Minibinder variants against ribosomal protein uL6

An isoleucine just inside the N-terminus of uL6, a large ribosomal subunit protein from Bacillota, offers a hydrophobic foothold beside an arginine. The rest of the site includes a partly nonpolar helix face and several lysines. The mutants below are variants of a 65-residue minibinder, each compared with the parent, meaning the best design up to that point. All structures and changes in binding are computational predictions, not experimental observations.

Target sequence: MSRIGKNPIVMPAGVTAKFENGLLTVNGPKGALTQEVNSVIGVNIEGQTLSFVIAKETADSNAKHGLYRALANNMVKGVSEGFKKTLLVSGVGYKVAVQGNKLVMNLGLSHPVELEIPQGLQVACPNTTEINVTGIDKQAVGQFASKIKFTRPVEPYHGYGIRYADQVVVRKVGKTAGKGKK

Starting binder sequence: MKRYFLYKIVGDKLYSKEISEKMAKFFEKIFKELGLEVSEDEKDGETITELFVDEIMVKIVEENQ

The two are predicted to dock like this:
Amino acid sequence: MSRIGKNPIVMPAGVTAKFENGLLTVNGPKGALTQEVNSVIGVNIEGQTLSFVIAKETADSNAKHGLYRALANNMVKGVSEGFKKTLLVSGVGYKVAVQGNKLVMNLGLSHPVELEIPQGLQVACPNTTEINVTGIDKQAVGQFASKIKFTRPVEPYHGYGIRYADQVVVRKVGKTAGKGKK
Amino acid sequence: MKRYFLYKIVGDKLYSKEISEKMAKFFEKIFKELGLEVSEDEKDGETITELFVDEIMVKIVEENQ
Repeated sequence: MSRIGKNPIVMPAGVTAKFENGLLTVNGPKGALTQEVNSVIGVNIEGQTLSFVIAKETADSNAKHGLYRALANNMVKGVSEGFKKTLLVSGVGYKVAVQGNKLVMNLGLSHPVELEIPQGLQVACPNTTEINVTGIDKQAVGQFASKIKFTRPVEPYHGYGIRYADQVVVRKVGKTAGKGKK
Repeated sequence: MKRYFLYKIVGDKLYSKEISEKMAKFFEKIFKELGLEVSEDEKDGETITELFVDEIMVKIVEENQ
């Protein structure tokens, strides 16, 4: 039994859940999300409380129990508050902008990089060095943010590239002199 | 004796793989940036630690000696 799996979810006002035919549907002010739940895990919905139990003990039921609860918590938060990931761009002449349904990035490459914005996500560039990815599906937000970051990851010599706003950049300053220093 | 496992849920299916300590520490570092949730339990002389981010979990199993 997973300790996280035992923790019930209290859905805020405006969020509802249904569990039918192995499919959990969570509805809220910002939209709806669905998740398949394996039959070895039972889903209980009592008022505004969503909880998970092991219905059939198997070799992997503990892992499923914890994972389905963690995913459901993200669904509830996503349809109520939404998710946001902020990326910062550093580098001489590097700039980013949204053009139509594409994120267009000039990152010192031979040509701009253009990424189509996935359905269900919103991307905004408040300035030429900042990218905000938002949406109700935490995995989708994280996946697209990761795709942006890995277009030009921050490198240690100049600190040029794309990073998450909460990421600490470690700079190299020399062979042995920079070891153990920030 | 520590063993490390990576789990991923896709729809109604669970995928798993035993991974190295080096790989597990890499995931732990990344998970801390993404909003890591941690669970720890003890069963049958083993300490079980589970690290959750989204559809992915790293499980650490340590035999108590």

At the start, the binder's strands lay F52 against target I4, G66 and L67, and M57 against target A63 and L67. Binder loops add polar contacts, including a salt bridge from D54 to target K138.

The G11A and L14F mutant is dropped, as it is predicted to bind far worse. In the parent, the backbone of loop residue G11 hydrogen bonds to target Q35 and Y68, while L14 on strand 2 rests against target D60 and K64. The mutant cannot be placed reliably on the target. Alanine may strain a turn suited to glycine, or phenylalanine may fit poorly, but the two effects cannot be separated.

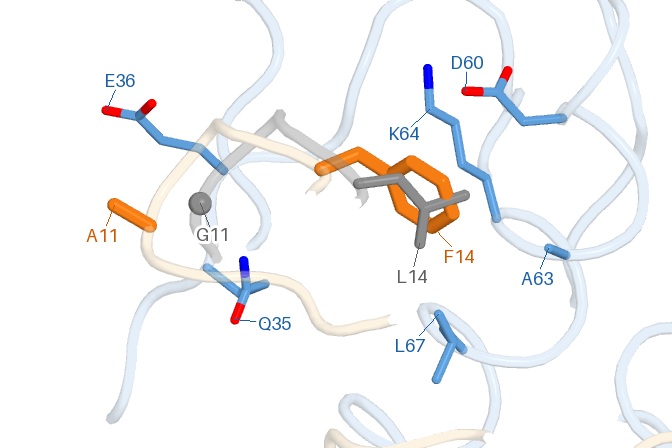
Binder L14F and G11A, with old side chains in gray, new ones in orange, and target Q35, E36, D60, A63, K64 and L67 in blue. These views use one predicted model apiece and draw its polar contacts as dashes; a bond that most other predictions lack is treated as absent in the text.

Should the binder carry V38S and E55D, its affinity is predicted to rise, and both changes pass into the parent. Binder position 38, on strand 3, only grazes target I4 as either residue. The shorter loop side chain of D55 still meets target L71 but lets go of Q139. Its neighbour D54 loses a hydrogen bond to target N74 and its packing on K138. These losses do not explain the gain, and neither change can be credited alone.

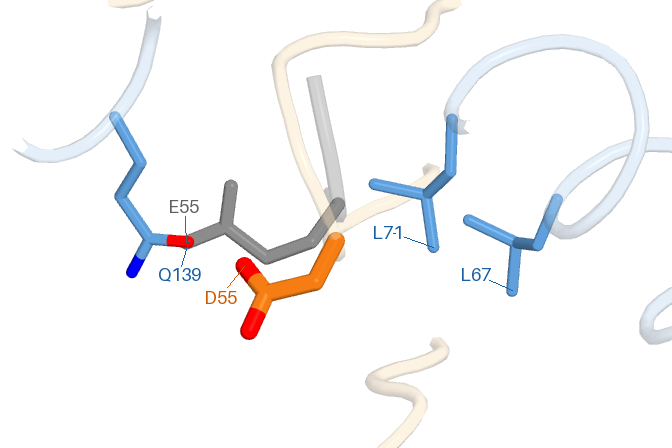
Binder E55D beside target L67, L71 and Q139.

The predicted effect of D41L with M57L on binding is strongly unfavorable, so the parent stays. Binder D41 on strand 3 lies at the edge of contact with target R3, and M57 on strand 5 covers target A63 and L67. No dependable bound structure emerges for the mutant. Branched leucine may not follow the helix surface as flexible methionine does, and removing an acid near an arginine could also be costly.

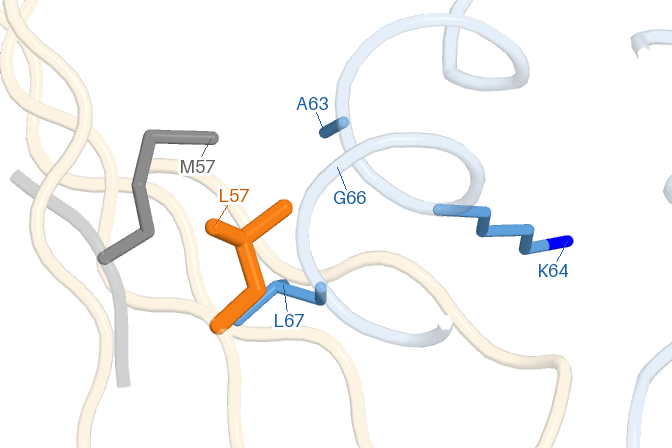
Binder M57L overlaid on the parent's pose, with target A63, K64, G66 and L67.

For this binder, S38P with D55E is expected to hinder binding severely, and neither is kept. The parent's S38 brushes target I4 and its D55 packs against target L71, but the mutant's placement is uncertain. Since the starting design docks with glutamate at position 55, proline is the likelier cause. It lacks a backbone amide hydrogen and often disrupts strands.

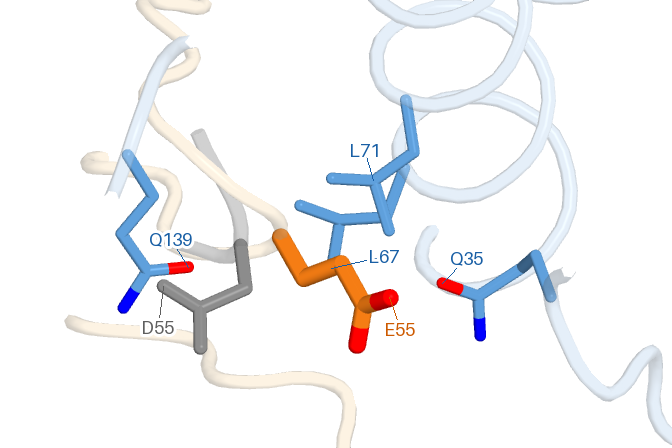
Binder D55E overlaid on the parent's pose, near target Q35, L67, L71 and Q139.

Modelling D12Q with F52S suggests poorer binding, and the pair is set aside. In its loop, Q12 keeps a backbone hydrogen bond to target N38 and trades the one to E36 for packing. On strand 4, serine gives up the ring's contacts with target G66, L67 and A70 and scarcely reaches I4. Losing that nonpolar cover plausibly explains the decline, even though binder D54 regains its bond to target N74.

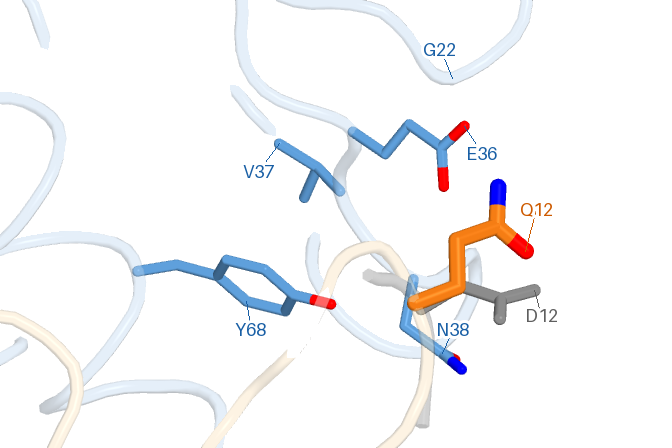
Binder D12Q with target E36, V37, N38 and Y68.

Under D12N alone, the modelled interaction is essentially unaffected, and the parent keeps D12. Asparagine removes a negative charge close to target E36 and preserves the contacts with N38, but the backbone hydrogen bond to E36 disappears. The relief and the loss may roughly cancel.

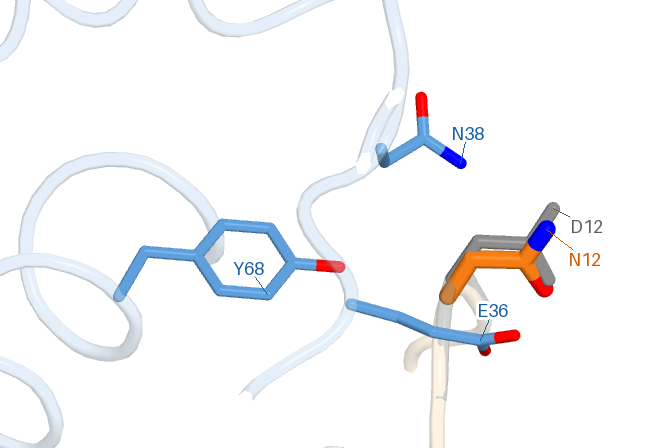
Binder D12N with target E36, N38 and Y68.

The D12Y and E50S mutant is predicted to bind much worse and is discarded. In the parent, D12 engages target E36 and N38, and E50 on strand 4 hydrogen bonds to target S2. With no trustworthy model of the mutant complex, the cause is open: serine may be too short to reach S2, or tyrosine too bulky for the loop.

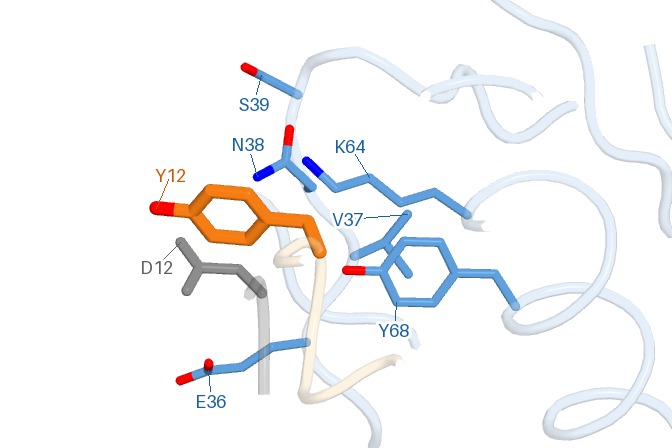
Binder D12Y superimposed on the parent's pose, near target E36, N38, K64 and Y68.

Should the binder carry L14I and E33M, its computed affinity falls sharply, so the parent stands. Binder L14 normally lies against target D60 and K64. E33, on helix 1, makes a backbone hydrogen bond to target K85 and a salt bridge to K149. The mutant's contacts cannot be read with confidence, but methionine cannot form that salt bridge, and isoleucine's branch near the backbone may alter the packing.

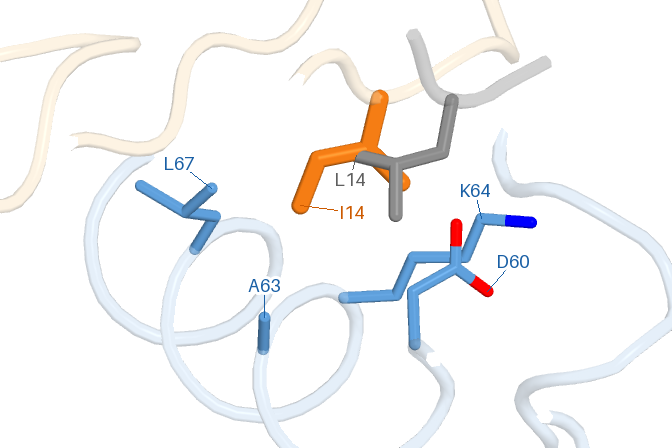
Binder L14I beside target D60, A63, K64 and L67.

The predicted effect of I9L with D12N is favorable, and both changes enter the parent. On strand 1, I9 touches target K64, L67 and Y68, whereas L9 rests on Y68 alone. N12 again holds target N38 without placing a charge beside E36. Binder G11 loses its bond to target Y68, and binder D55 leaves target L71. Because D12N alone is neutral, the gain probably comes from I9L or the combination, although the sparser contacts do not show why.

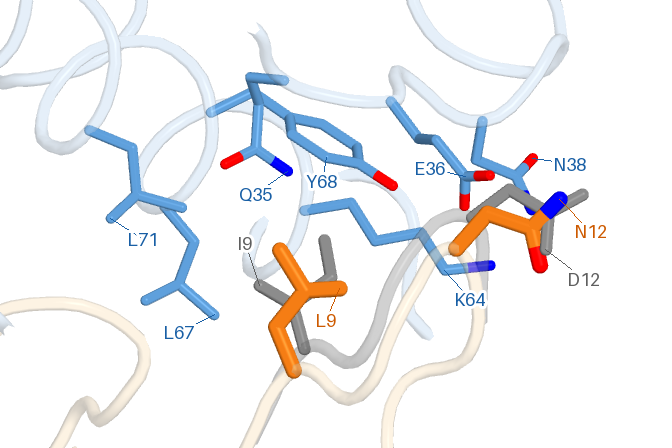
Binder D12N and I9L among target E36, N38, K64, L67 and Y68.

For this binder, G11S with D41Y is predicted to hinder binding greatly, and both are left out. G11 now only skims target Q35, E36 and Y68, and serine finds no lasting contact. Y41 lies against target R3, as D41 does. Binder N12 gains contacts with target E36 and Y68, but binder S39, E40 and E50 lose their respective holds on target I4, R3 and S2. This loosening at the target's N-terminus, perhaps caused by the bulky tyrosine, may account for the result.

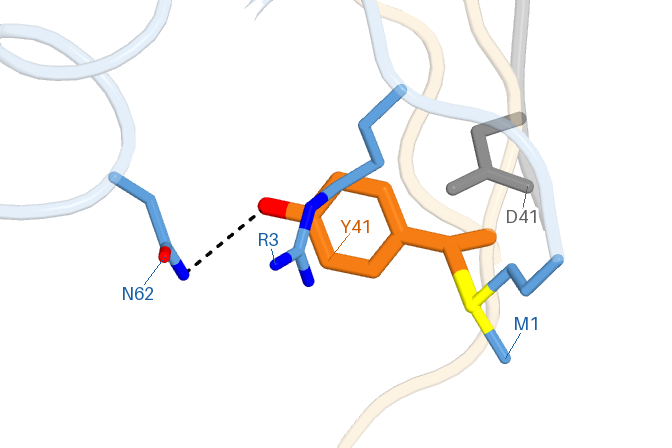
Binder D41Y with target M1, R3 and N62.

Modelling L14H with F52W suggests far poorer binding, leaving the parent unchanged. Both positions supply packing, L14 against target D60 and K64, and F52 against target I4, G66, L67 and A70. The mutant has no well-defined binding arrangement. Tryptophan may be too large for the space over G66, and histidine may be too polar to replace leucine.

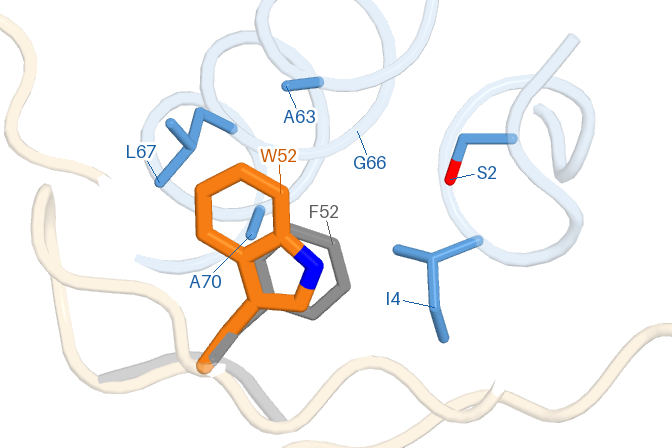
Binder F52W overlaid on the parent's pose, with target I4, G66, L67 and A70.

Under V53L, interaction with the target is predicted to be strongly favored, and this mutant becomes the parent. The residue sits on strand 4 and makes only glancing contact with target K138 before and after. The gain belongs to this single change, yet the contacts do not explain it. Leucine might improve the binder's own packing and so steady its neighbours F52 and D54.

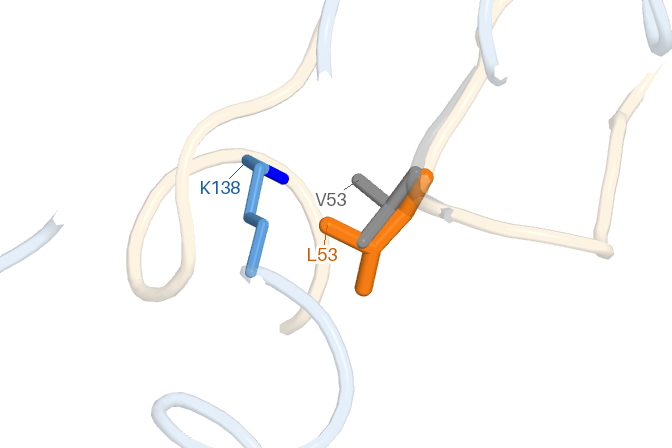
Binder V53L beside target K138.

The L34F and L53Q mutant is dropped, with far weaker predicted binding. On helix 1, F34 retains the backbone hydrogen bond to target K138 and the packing on G142, but exchanges Y164 for K85 and V141. Q53 remains marginal to the interface, while binder D54 loses its salt bridge to target K138. A polar residue at 53 could undo the internal packing proposed for leucine, though the larger ring at 34 may also contribute.

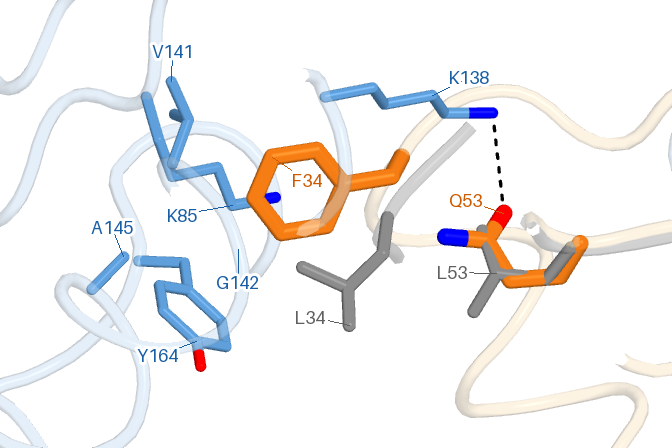
Binder L34F and L53Q with target K85, K138, V141, G142 and Y164.

Should the binder carry Y7L and E50Q, its affinity is expected to fall steeply, so neither is adopted. On strand 1, Y7 sits against target A63, which leucine hardly reaches. Q50 stays near target S2 and N62 but lacks glutamate's hydrogen bond to S2. Binder L14 picks up contact with target A63, apparently too little to offset these losses.

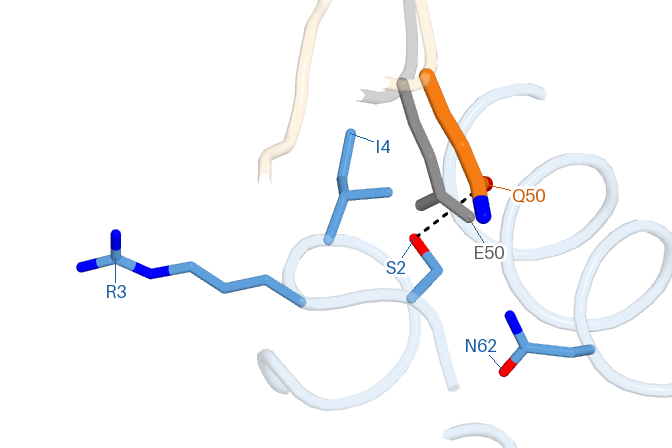
Binder E50Q with target S2, R3, I4 and N62.

The computed effect of E37K with D41S is strongly unfavorable, and the parent is retained. In this parent, both strand 3 acids form salt bridges, E37 with target R69 and D41 with target R3, and E37 also leans on target I4. The mutant yields no reliable complex. A likely reason is that it removes both charge pairs and brings a lysine toward a positive surface.

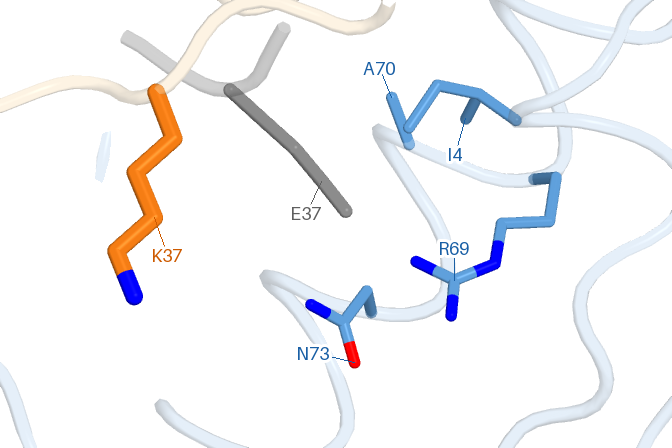
Binder E37K superimposed on the parent's pose, near target I4, R69, A70 and N73.

For this binder, E33K alone is predicted to hinder binding severely and is rejected. E33 pairs with target K149, packs against Y164 and hydrogen bonds through the backbone to K85. Lysine loses these contacts and puts a positive charge next to K149, while binder L34 slips off target G142. New contacts from binder L9 to target L67 and from binder D54 to target N74 do not compensate. Turning attraction into repulsion is the most plausible cause.

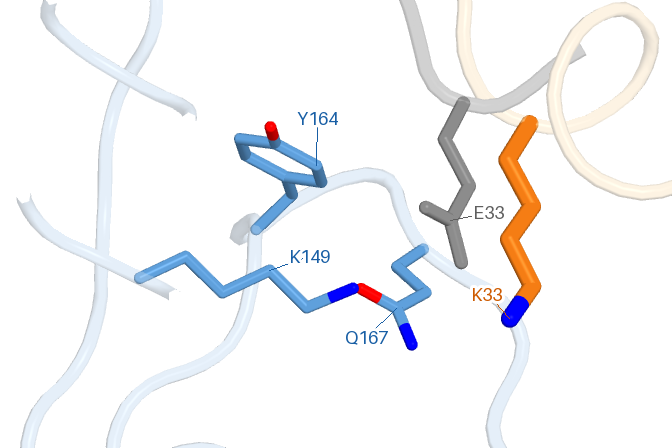
Binder E33K with target K149, Y164 and Q167.

The best design of the series carries I9L, D12N, V38S, V53L and E55D. It is predicted to bind far better than the start, and its interface is modelled with confidence.

Final binder sequence: MKRYFLYKLVGNKLYSKEISEKMAKFFEKIFKELGLESSEDEKDGETITELFLDDIMVKIVEENQ

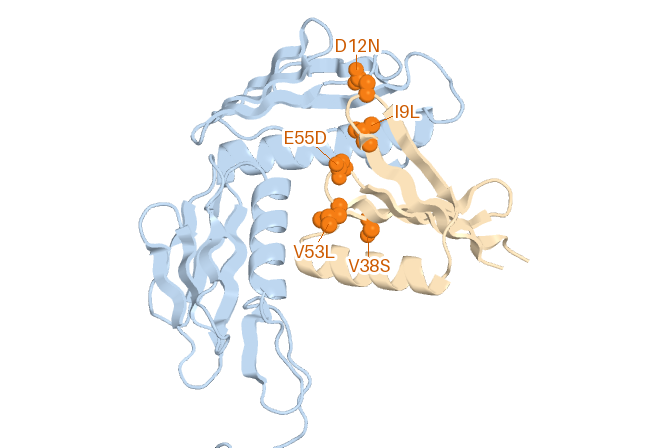
The final complex, with the target in pale blue, the binder in pale orange and the side chains that differ from the start as orange spheres.

The predictions favor a binder with a nonpolar centre and an acidic rim. At the centre, binder F52 covers target I4, G66, L67 and A70, while binder Y7, L9, L14 and M57 line the target from D60 to Y68. Binder L34 adds a separate patch on target G142 and Y164. Around these, binder E33, E37, D41 and D54 pair with target K149, R69, R3 and K138 respectively, and binder E50 and D55 hydrogen bond to target S2 and Q139. Backbone hydrogen bonds tie binder N12 to target N38, and binder E40 to target R3.

The clearest predicted preferences, each isolated by a single change, are glutamate over lysine at binder position 33 and leucine over valine at 53. Position 12 accepts aspartate or asparagine. Paired changes give less certain guidance, but they argue for keeping G11 and the rim acids, and against proline in strand 3, resizing F52, or reshaping the side chains at 7, 14, 34 and 57.